# Substitutions in a minibinder against a single-stranded DNA-binding protein

The target was the single-stranded DNA-binding protein of a Saprospiraceae bacterium.

Target sequence: MVNKVILIGNLGQDPEIRQFETNSVASFSLATSESYIDKAGQKQTITEWHRISVWGKAAEIVQKYLKKGSKVYVEGKLTYRKYTDTQGVERNVTEIKADNFRFLDSASSSGTSNFAPKDDEKPIDAPNFDESMDDLPF

Starting binder: GAEERRLERMLARLRREIMEAMMAILMLRSLIRELRRFLRRADSGSEEARRARRTLRSAQRDLRMWQARARRLWREYRRVKRRLERVRAQ

Here is the predicted structure of the unmutated complex.
Amino acid sequence: MVNKVILIGNLGQDPEIRQFETNSVASFSLATSESYIDKAGQKQTITEWHRISVWGKAAEIVQKYLKKGSKVYVEGKLTYRKYTDTQGVERNVTEIKADNFRFLDSASSSGTSNFAPKDDEKPIDAPNFDESMDDLPF
Amino acid sequence: GAEERRLERMLARLRREIMEAMMAILMLRSLIRELRRFLRRADSGSEEARRARRTLRSAQRDLRMWQARARRLWREYRRVKRRLERVRAQ
């Protein structure tokens, strides 16, 4: 079974941080835009807003380094929850629980085409917990 | 038995903590990469460049901390996994 979402977009607001007894979550909205040419030949832009959550210790990184307007790459999965608002109305929330996250922009430039790693830094793959591993990827 | 289940719960917790640390490491590596790219093109005396250098130093310190944590977690994971394997072999 597959539940996968992949997004590149910009934050609409600084992240909101919530603390629980044993965990924390950072939440933010992410805008994605798409342009198309309509029947009249006019360029139209559609912007969609996505609710992103980052759980655990990674939320600290989000709090510290992510700001309104930051451009990021997110992979995650759709999650759905219900709550009852203060008016007694049941509401549905769709969130994307992030499991991979990357900064794409340092606030002053965006969309540079030179993404290839050229430093001595190695890519990191997730460990395979189901097999014996002798080497750490980090 | 009870020891096996306890060790399995420990492994599950350690996997989650390792994955969280890996996510933090990847996030920080991507931030550092973008800051370095910006600084290669920036006016070295600009306020933006000074801010980016401060952020870069902070991100590099955080990265080292998370890498050290990930290494500690991985060592513990291997120790517990070996113990579980011994228990299961009995």

All structures and binding effects below were predicted by computation, and experiments might show otherwise.

## Ser30Asp, Trp66Gln, Arg71Met

With aspartate in place of the binder's Ser30, glutamine in place of Trp66 and methionine in place of Arg71, the mutant was predicted to bind far worse than the starting design, which remained the baseline. Asp30 traded a hydrogen bond to the target's Phe103 backbone for a salt bridge with target Arg102. Positions 66 and 71 lost their packing against target Ile61 and Phe138, respectively, and the binder shifted.

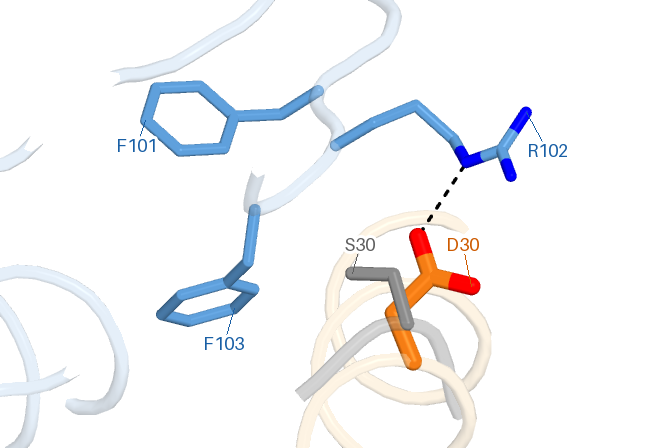
Ser30Asp is shown with the old side chain gray, the new one orange, and target Phe101, Arg102 and Phe103 blue. These views use one predicted model apiece and draw its polar contacts as dashes; the discussion ignores those that don't recur across predictions.

## Glu20His, Ser30Val, Arg71Phe

Histidine in place of Glu20, valine in place of Ser30 and phenylalanine in place of Arg71 made predicted binding far worse. The serine had touched target Arg102 and Phe103, and the arginine target Phe138. The mutant could not be placed reliably, so its contacts offered no explanation.

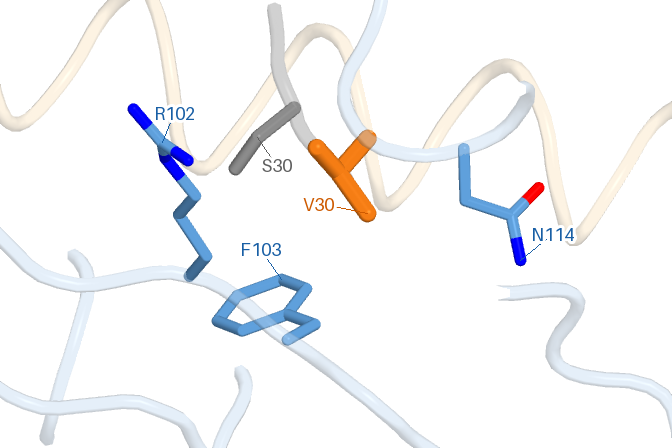
Ser30Val is shown with target Arg102, Phe103 and Asn114.

## Leu35Gln, Arg37Ala, Ala59Leu

A mutant with glutamine in place of Leu35, alanine in place of Arg37 and leucine in place of Ala59 was predicted to bind worse. Ala37 lost arginine's hydrogen bond to the target's Asn114 backbone. Leu59 still lay against target Tyr65 but lacked the backbone hydrogen bond to it, perhaps because its bulk prevented a close approach.

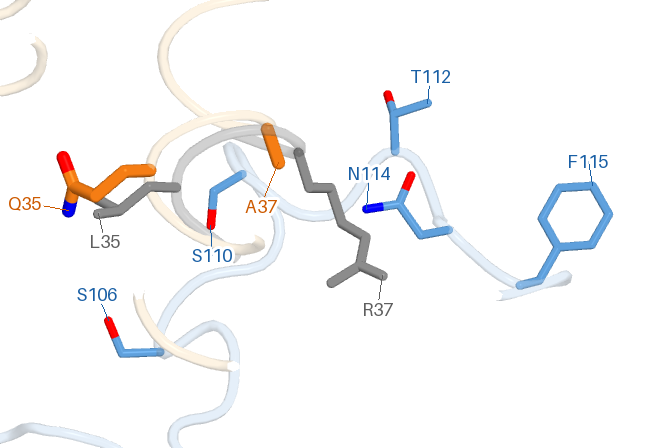
Arg37Ala and Leu35Gln appear with target Ser106, Asn114 and Phe115.

## Met19Leu, Leu28Glu, Glu34Lys

Predicted binding was far worse with leucine in place of Met19, glutamate in place of Leu28 and lysine in place of Glu34. No dependable complex emerged. Leu28 had rested on target Ile61 and Tyr65, where burying a carboxylate would probably be costly.

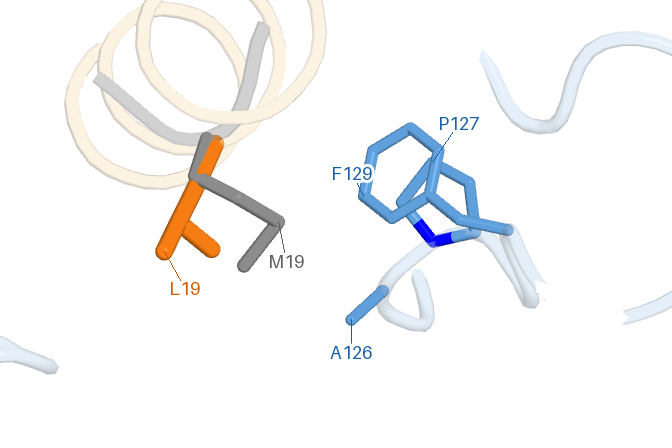
Met19Leu is overlaid on the baseline pose with target Ala126, Pro127 and Phe129.

## Met23Glu, Leu31Met, Trp66Tyr

Glutamate in place of Met23, methionine in place of Leu31 and tyrosine in place of Trp66 left predicted binding about the same. Glu23 only grazed the target, whereas methionine had packed against its Val54, Ala58, Ala98 and Asp99. Met31 and Tyr66 preserved the earlier packing, and the tyrosine added a hydrogen bond to target Glu60. Gains and losses may have cancelled, and the baseline stood.

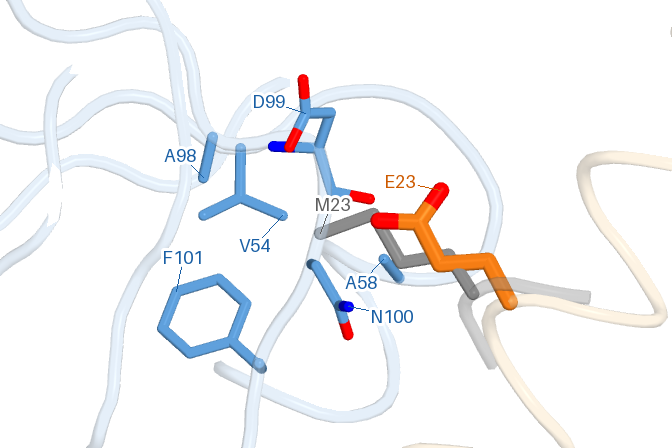
Met23Glu is shown with target Val54, Ala58, Ala98 and Asp99.

## Glu34Val, Arg51Lys, Arg69Tyr

With valine in place of Glu34, lysine in place of Arg51 and tyrosine in place of Arg69, the mutant was predicted to bind better. Glu34 had packed only against target Leu104, while valine also reached Phe103 and Asp105, plausibly helped by having no charge to repel the aspartate. Tyr69 lay against target Lys57, where arginine had made no lasting contact. Position 51 had no steady partner before or after. All three substitutions entered the new baseline, their separate contributions unresolved.

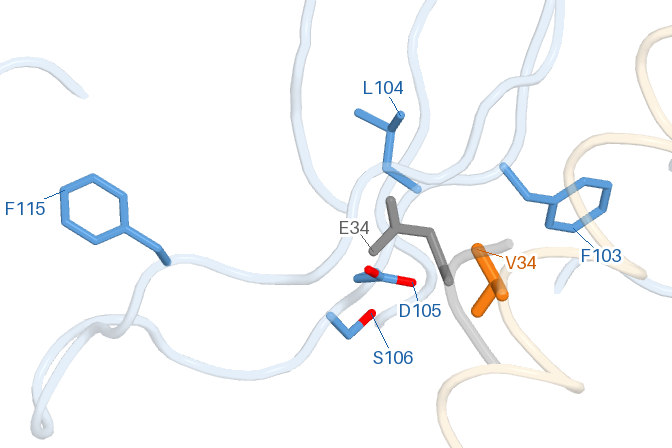
Glu34Val appears with target Phe103, Leu104 and Asp105.

## Met23Asp, Ser30Trp, Trp66Gln

Aspartate in place of Met23, tryptophan in place of Ser30 and glutamine in place of Trp66 gave worse predicted binding than the new baseline. Asp23 lost contact with target Asp99 and Asn100. Trp30 reached target Pro117 but gave up the hydrogen bond to the Phe103 backbone, and Gln66, lacking a ring, again missed target Ile61.

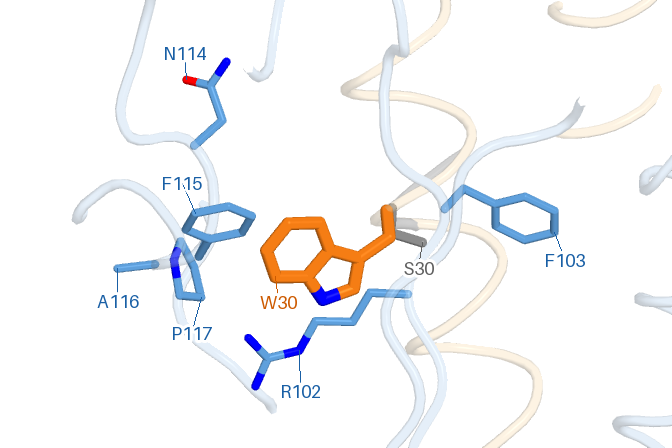
Ser30Trp is shown with target Arg102, Phe103 and Pro117.

## Arg29Gln, Val34Ile, Arg75Leu

The mutant carrying glutamine in place of Arg29, isoleucine in place of Val34 and leucine in place of Arg75 was predicted to bind about as well as the baseline and was not retained. Gln29 exchanged target Ile124 for Asp120, Glu121 and the Lys122 backbone. Ile34 kept valine's partners, and Leu75 reached target Leu136, without evident net benefit.

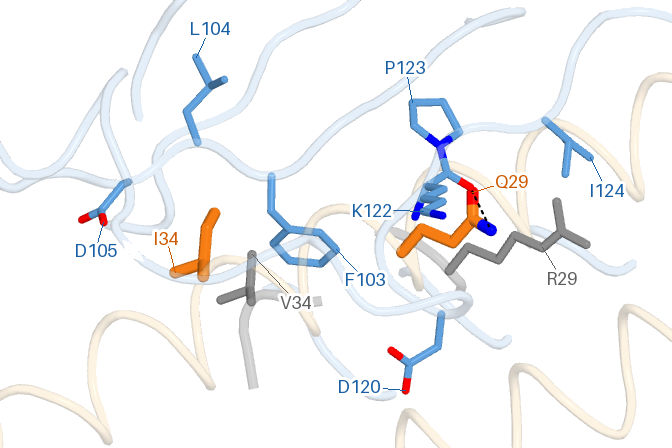
Arg29Gln and Val34Ile appear with target Phe103, Asp105, Lys122 and Ile124.

## Leu31Ile, Ser58Gln, Tyr69Glu

Isoleucine in place of Leu31, glutamine in place of Ser58 and glutamate in place of Tyr69 worsened predicted binding. Ile31 kept leucine's aromatic neighbours, but Gln58 lost serine's hydrogen bonds to target Lys64 and Tyr65, and Glu69 lost contact with target Lys57 despite their opposite charges.

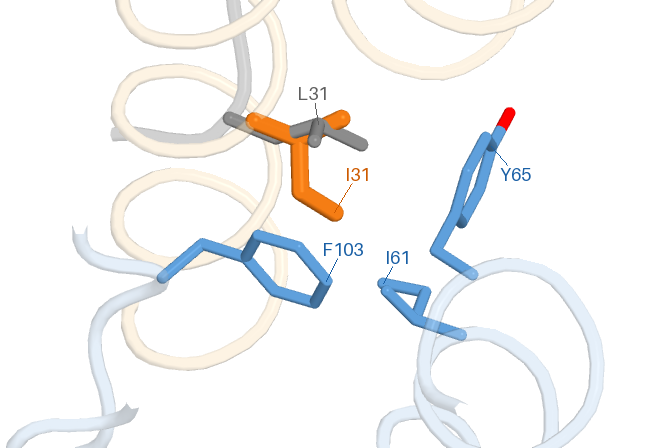
Leu31Ile is shown with target Ile61, Tyr65 and Phe103.

## Glu20Leu, Ala24Arg, Arg71Gln

With leucine in place of Glu20, arginine in place of Ala24 and glutamine in place of Arg71, the mutant was predicted to bind far worse. Its placement was uncertain. Leucine could not reproduce Glu20's hydrogen bond to the target's Lys57 backbone, and arginine may have crowded target Ala58 and Ile61, which alanine had just brushed.

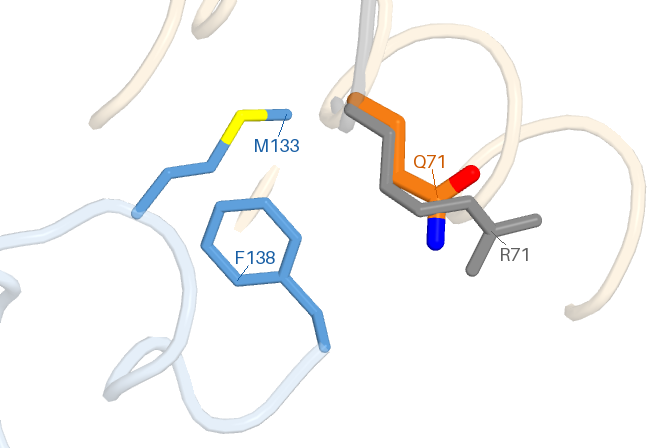
Arg71Gln is overlaid on the baseline pose with target Met133 and Phe138.

## Leu31Arg, Val34Glu, Arg37Asp

Arginine in place of Leu31, glutamate in place of Val34 and aspartate in place of Arg37 produced far worse predicted binding. Arg31 brought a charge against target Tyr65 and Phe103. Target Asp105 lost its salt bridge with position 37 and acquired a like-charged neighbour in binder Glu34, probably an unfavourable exchange despite a new hydrogen bond to its backbone.

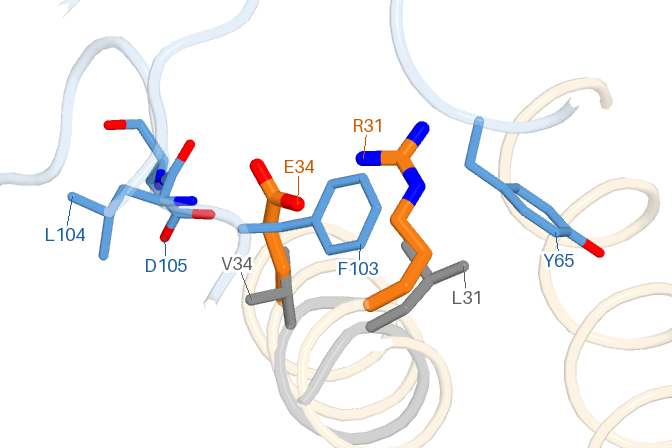
Val34Glu and Leu31Arg appear with target Tyr65, Phe103 and Asp105.

## Met19Ile, Met23Gln, Leu28Tyr

A mutant with isoleucine in place of Met19, glutamine in place of Met23 and tyrosine in place of Leu28 was predicted to bind far worse. Met19 had covered target Ala126 and Phe129, and Leu28 target Ile61 and Tyr65. Without a trustworthy pose, the cause remained open.

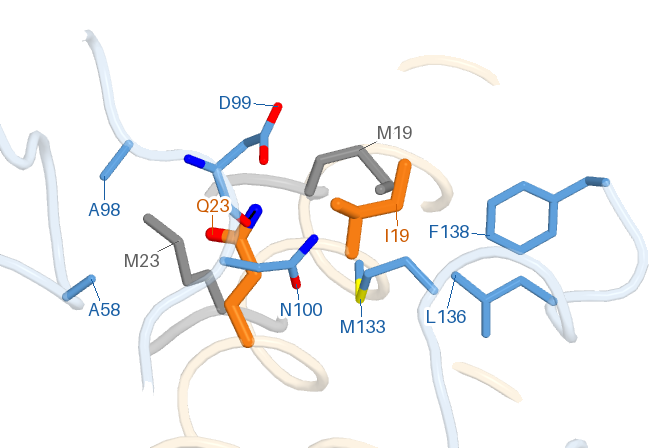
Met23Gln and Met19Ile are shown with target Ala58, Asp99, Leu136 and Phe138.

## Leu26Glu, Leu31Asn, Ala70Ser

Glutamate in place of Leu26, asparagine in place of Leu31 and serine in place of Ala70 left predicted binding far worse. These polar residues lost packing against target Ile124, Tyr65 and Phe138, respectively, and the binder shifted, shedding contacts with target Phe129. A salt bridge from Glu26 to target Arg102 apparently could not compensate.

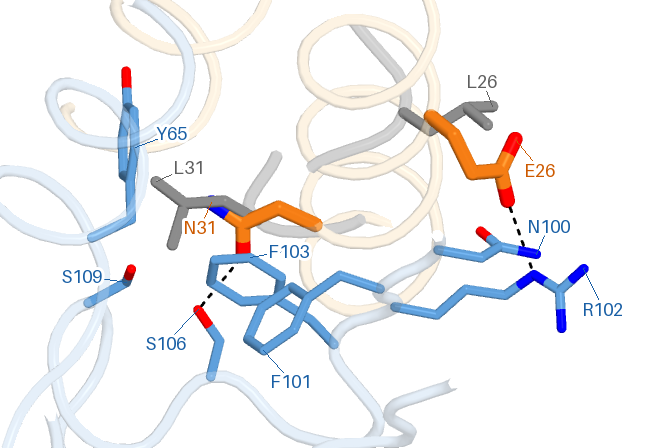
Leu26Glu and Leu31Asn appear with target Tyr65, Arg102 and Phe103.

## Leu31Met, Ala70Val, Arg71Lys

With methionine in place of Leu31, valine in place of Ala70 and lysine in place of Arg71, binding was predicted to be worse. Met31 again kept leucine's partners, whereas positions 70 and 71 both lost target Phe138, a likelier source of the decline.

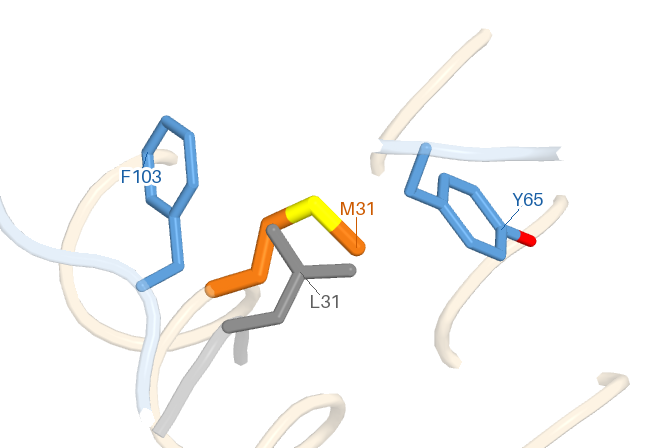
Leu31Met is shown with target Tyr65 and Phe103.

## Leu28His, Ser58Glu, Arg71Gln

Histidine in place of Leu28, glutamate in place of Ser58 and glutamine in place of Arg71 yielded a mutant predicted to bind far worse. Glu58 formed a salt bridge with target Lys64, but both it and His28 lost target Tyr65, and Gln71 lost target Phe138. An ion pair again seemed poor recompense for contacts with aromatic residues.

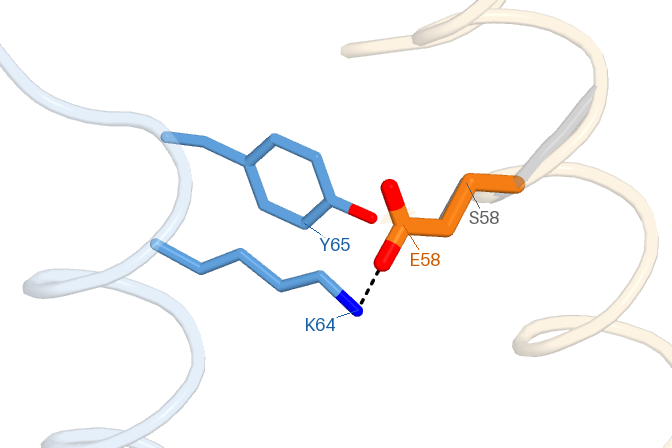
Ser58Glu appears with target Lys64 and Tyr65, the baseline binder overlaid on the new pose.

## Ile18Val, Ala59Met, Asp62Ser

Valine in place of Ile18, methionine in place of Ala59 and serine in place of Asp62 made modelled binding far worse. The shorter Val18 no longer reached target Phe129. Met59, like leucine earlier, lost the backbone hydrogen bond to target Tyr65. In a shifted pose, Ser62 met target Pro123 and Ile124, abandoning aspartate's salt bridge to Lys64 and hydrogen bond to Tyr65.

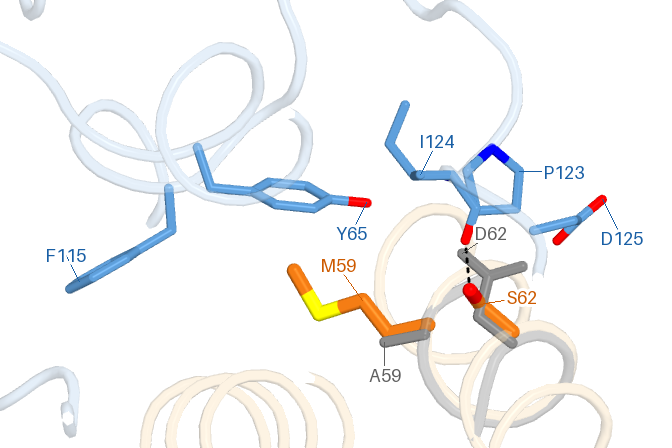
Asp62Ser and Ala59Met appear with target Tyr65, Pro123 and Ile124, the baseline binder overlaid on the new pose.

## Met23Leu, Leu26Ile, Trp66Tyr

With leucine in place of Met23, isoleucine in place of Leu26 and tyrosine in place of Trp66, the mutant was predicted to bind better and became the baseline. Leu23 added target Ala58 and Ala98, small nonpolar partners, to methionine's contacts with Asp99 and Asn100. Ile26 kept target Ile124. Tyr66 retained target Lys57 and Ile61 and hydrogen-bonded to Glu60. That bond had also appeared in a neutral mutant, so the gain could not be assigned to tyrosine alone.

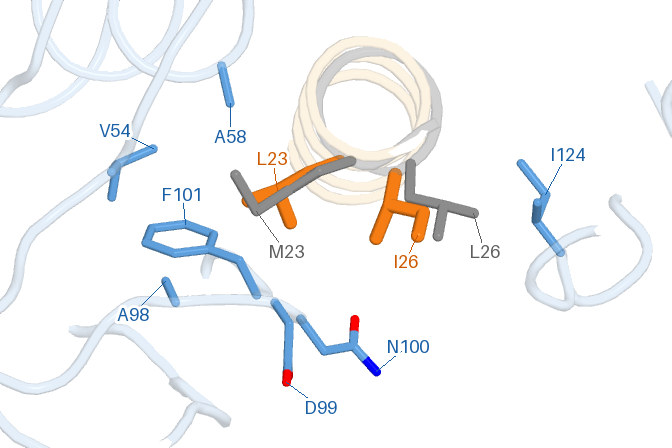
Met23Leu and Leu26Ile are shown with target Ala58, Ala98, Asp99, Asn100 and Ile124.

## The resulting binder

The best design combined Leu23, Ile26, Val34, Lys51, Tyr66 and Tyr69. It had a confidently modelled interface and was predicted to bind far better than the starting design.

Final binder: GAEERRLERMLARLRREIMEAMLAIIMLRSLIRVLRRFLRRADSGSEEARKARRTLRSAQRDLRMYQAYARRLWREYRRVKRRLERVRAQ

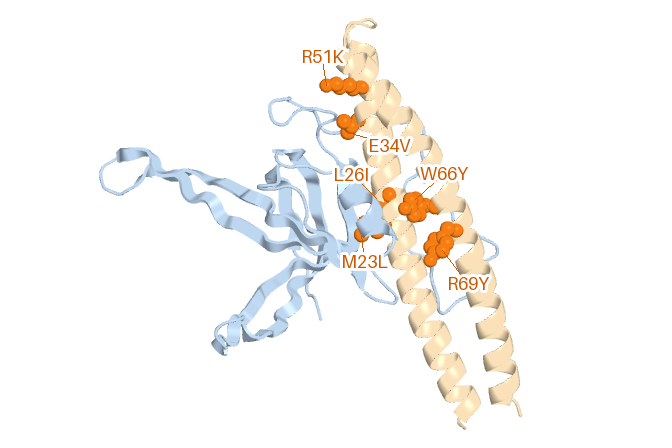
The final complex shows the target in pale blue, the binder in pale orange and the substituted side chains as orange spheres.

## What the predictions favoured

Because substitutions came in groups, preferences at single positions were inferences. On the binder's first helix, the predictions favoured nonpolar side chains: Ile18 and Met19 against target Phe129, Leu23 against target Ala58 and Ala98, Ile26 against target Ile124, and Leu28 and Leu31 across target Ile61, Tyr65 and Phe103. Valine or isoleucine suited position 34, while Ser30 and Arg37 supplied hydrogen bonds to the target's backbone.

On the second helix, they favoured compact Ser58, Ala59 and Asp62 around target Lys64 and Tyr65, and aromatic rings at 66 and 69 beside target Lys57. Ala70 and Arg71 held target Phe138. Binder Trp74 and Tyr77 also packed against target Phe129 but were never varied.

The predictions argued against charged or polar residues at 28 and 31, larger ones at 58 and 59, and replacing binder Ser30 or Arg71. New salt bridges did not rescue mutants that sacrificed established packing and hydrogen bonds.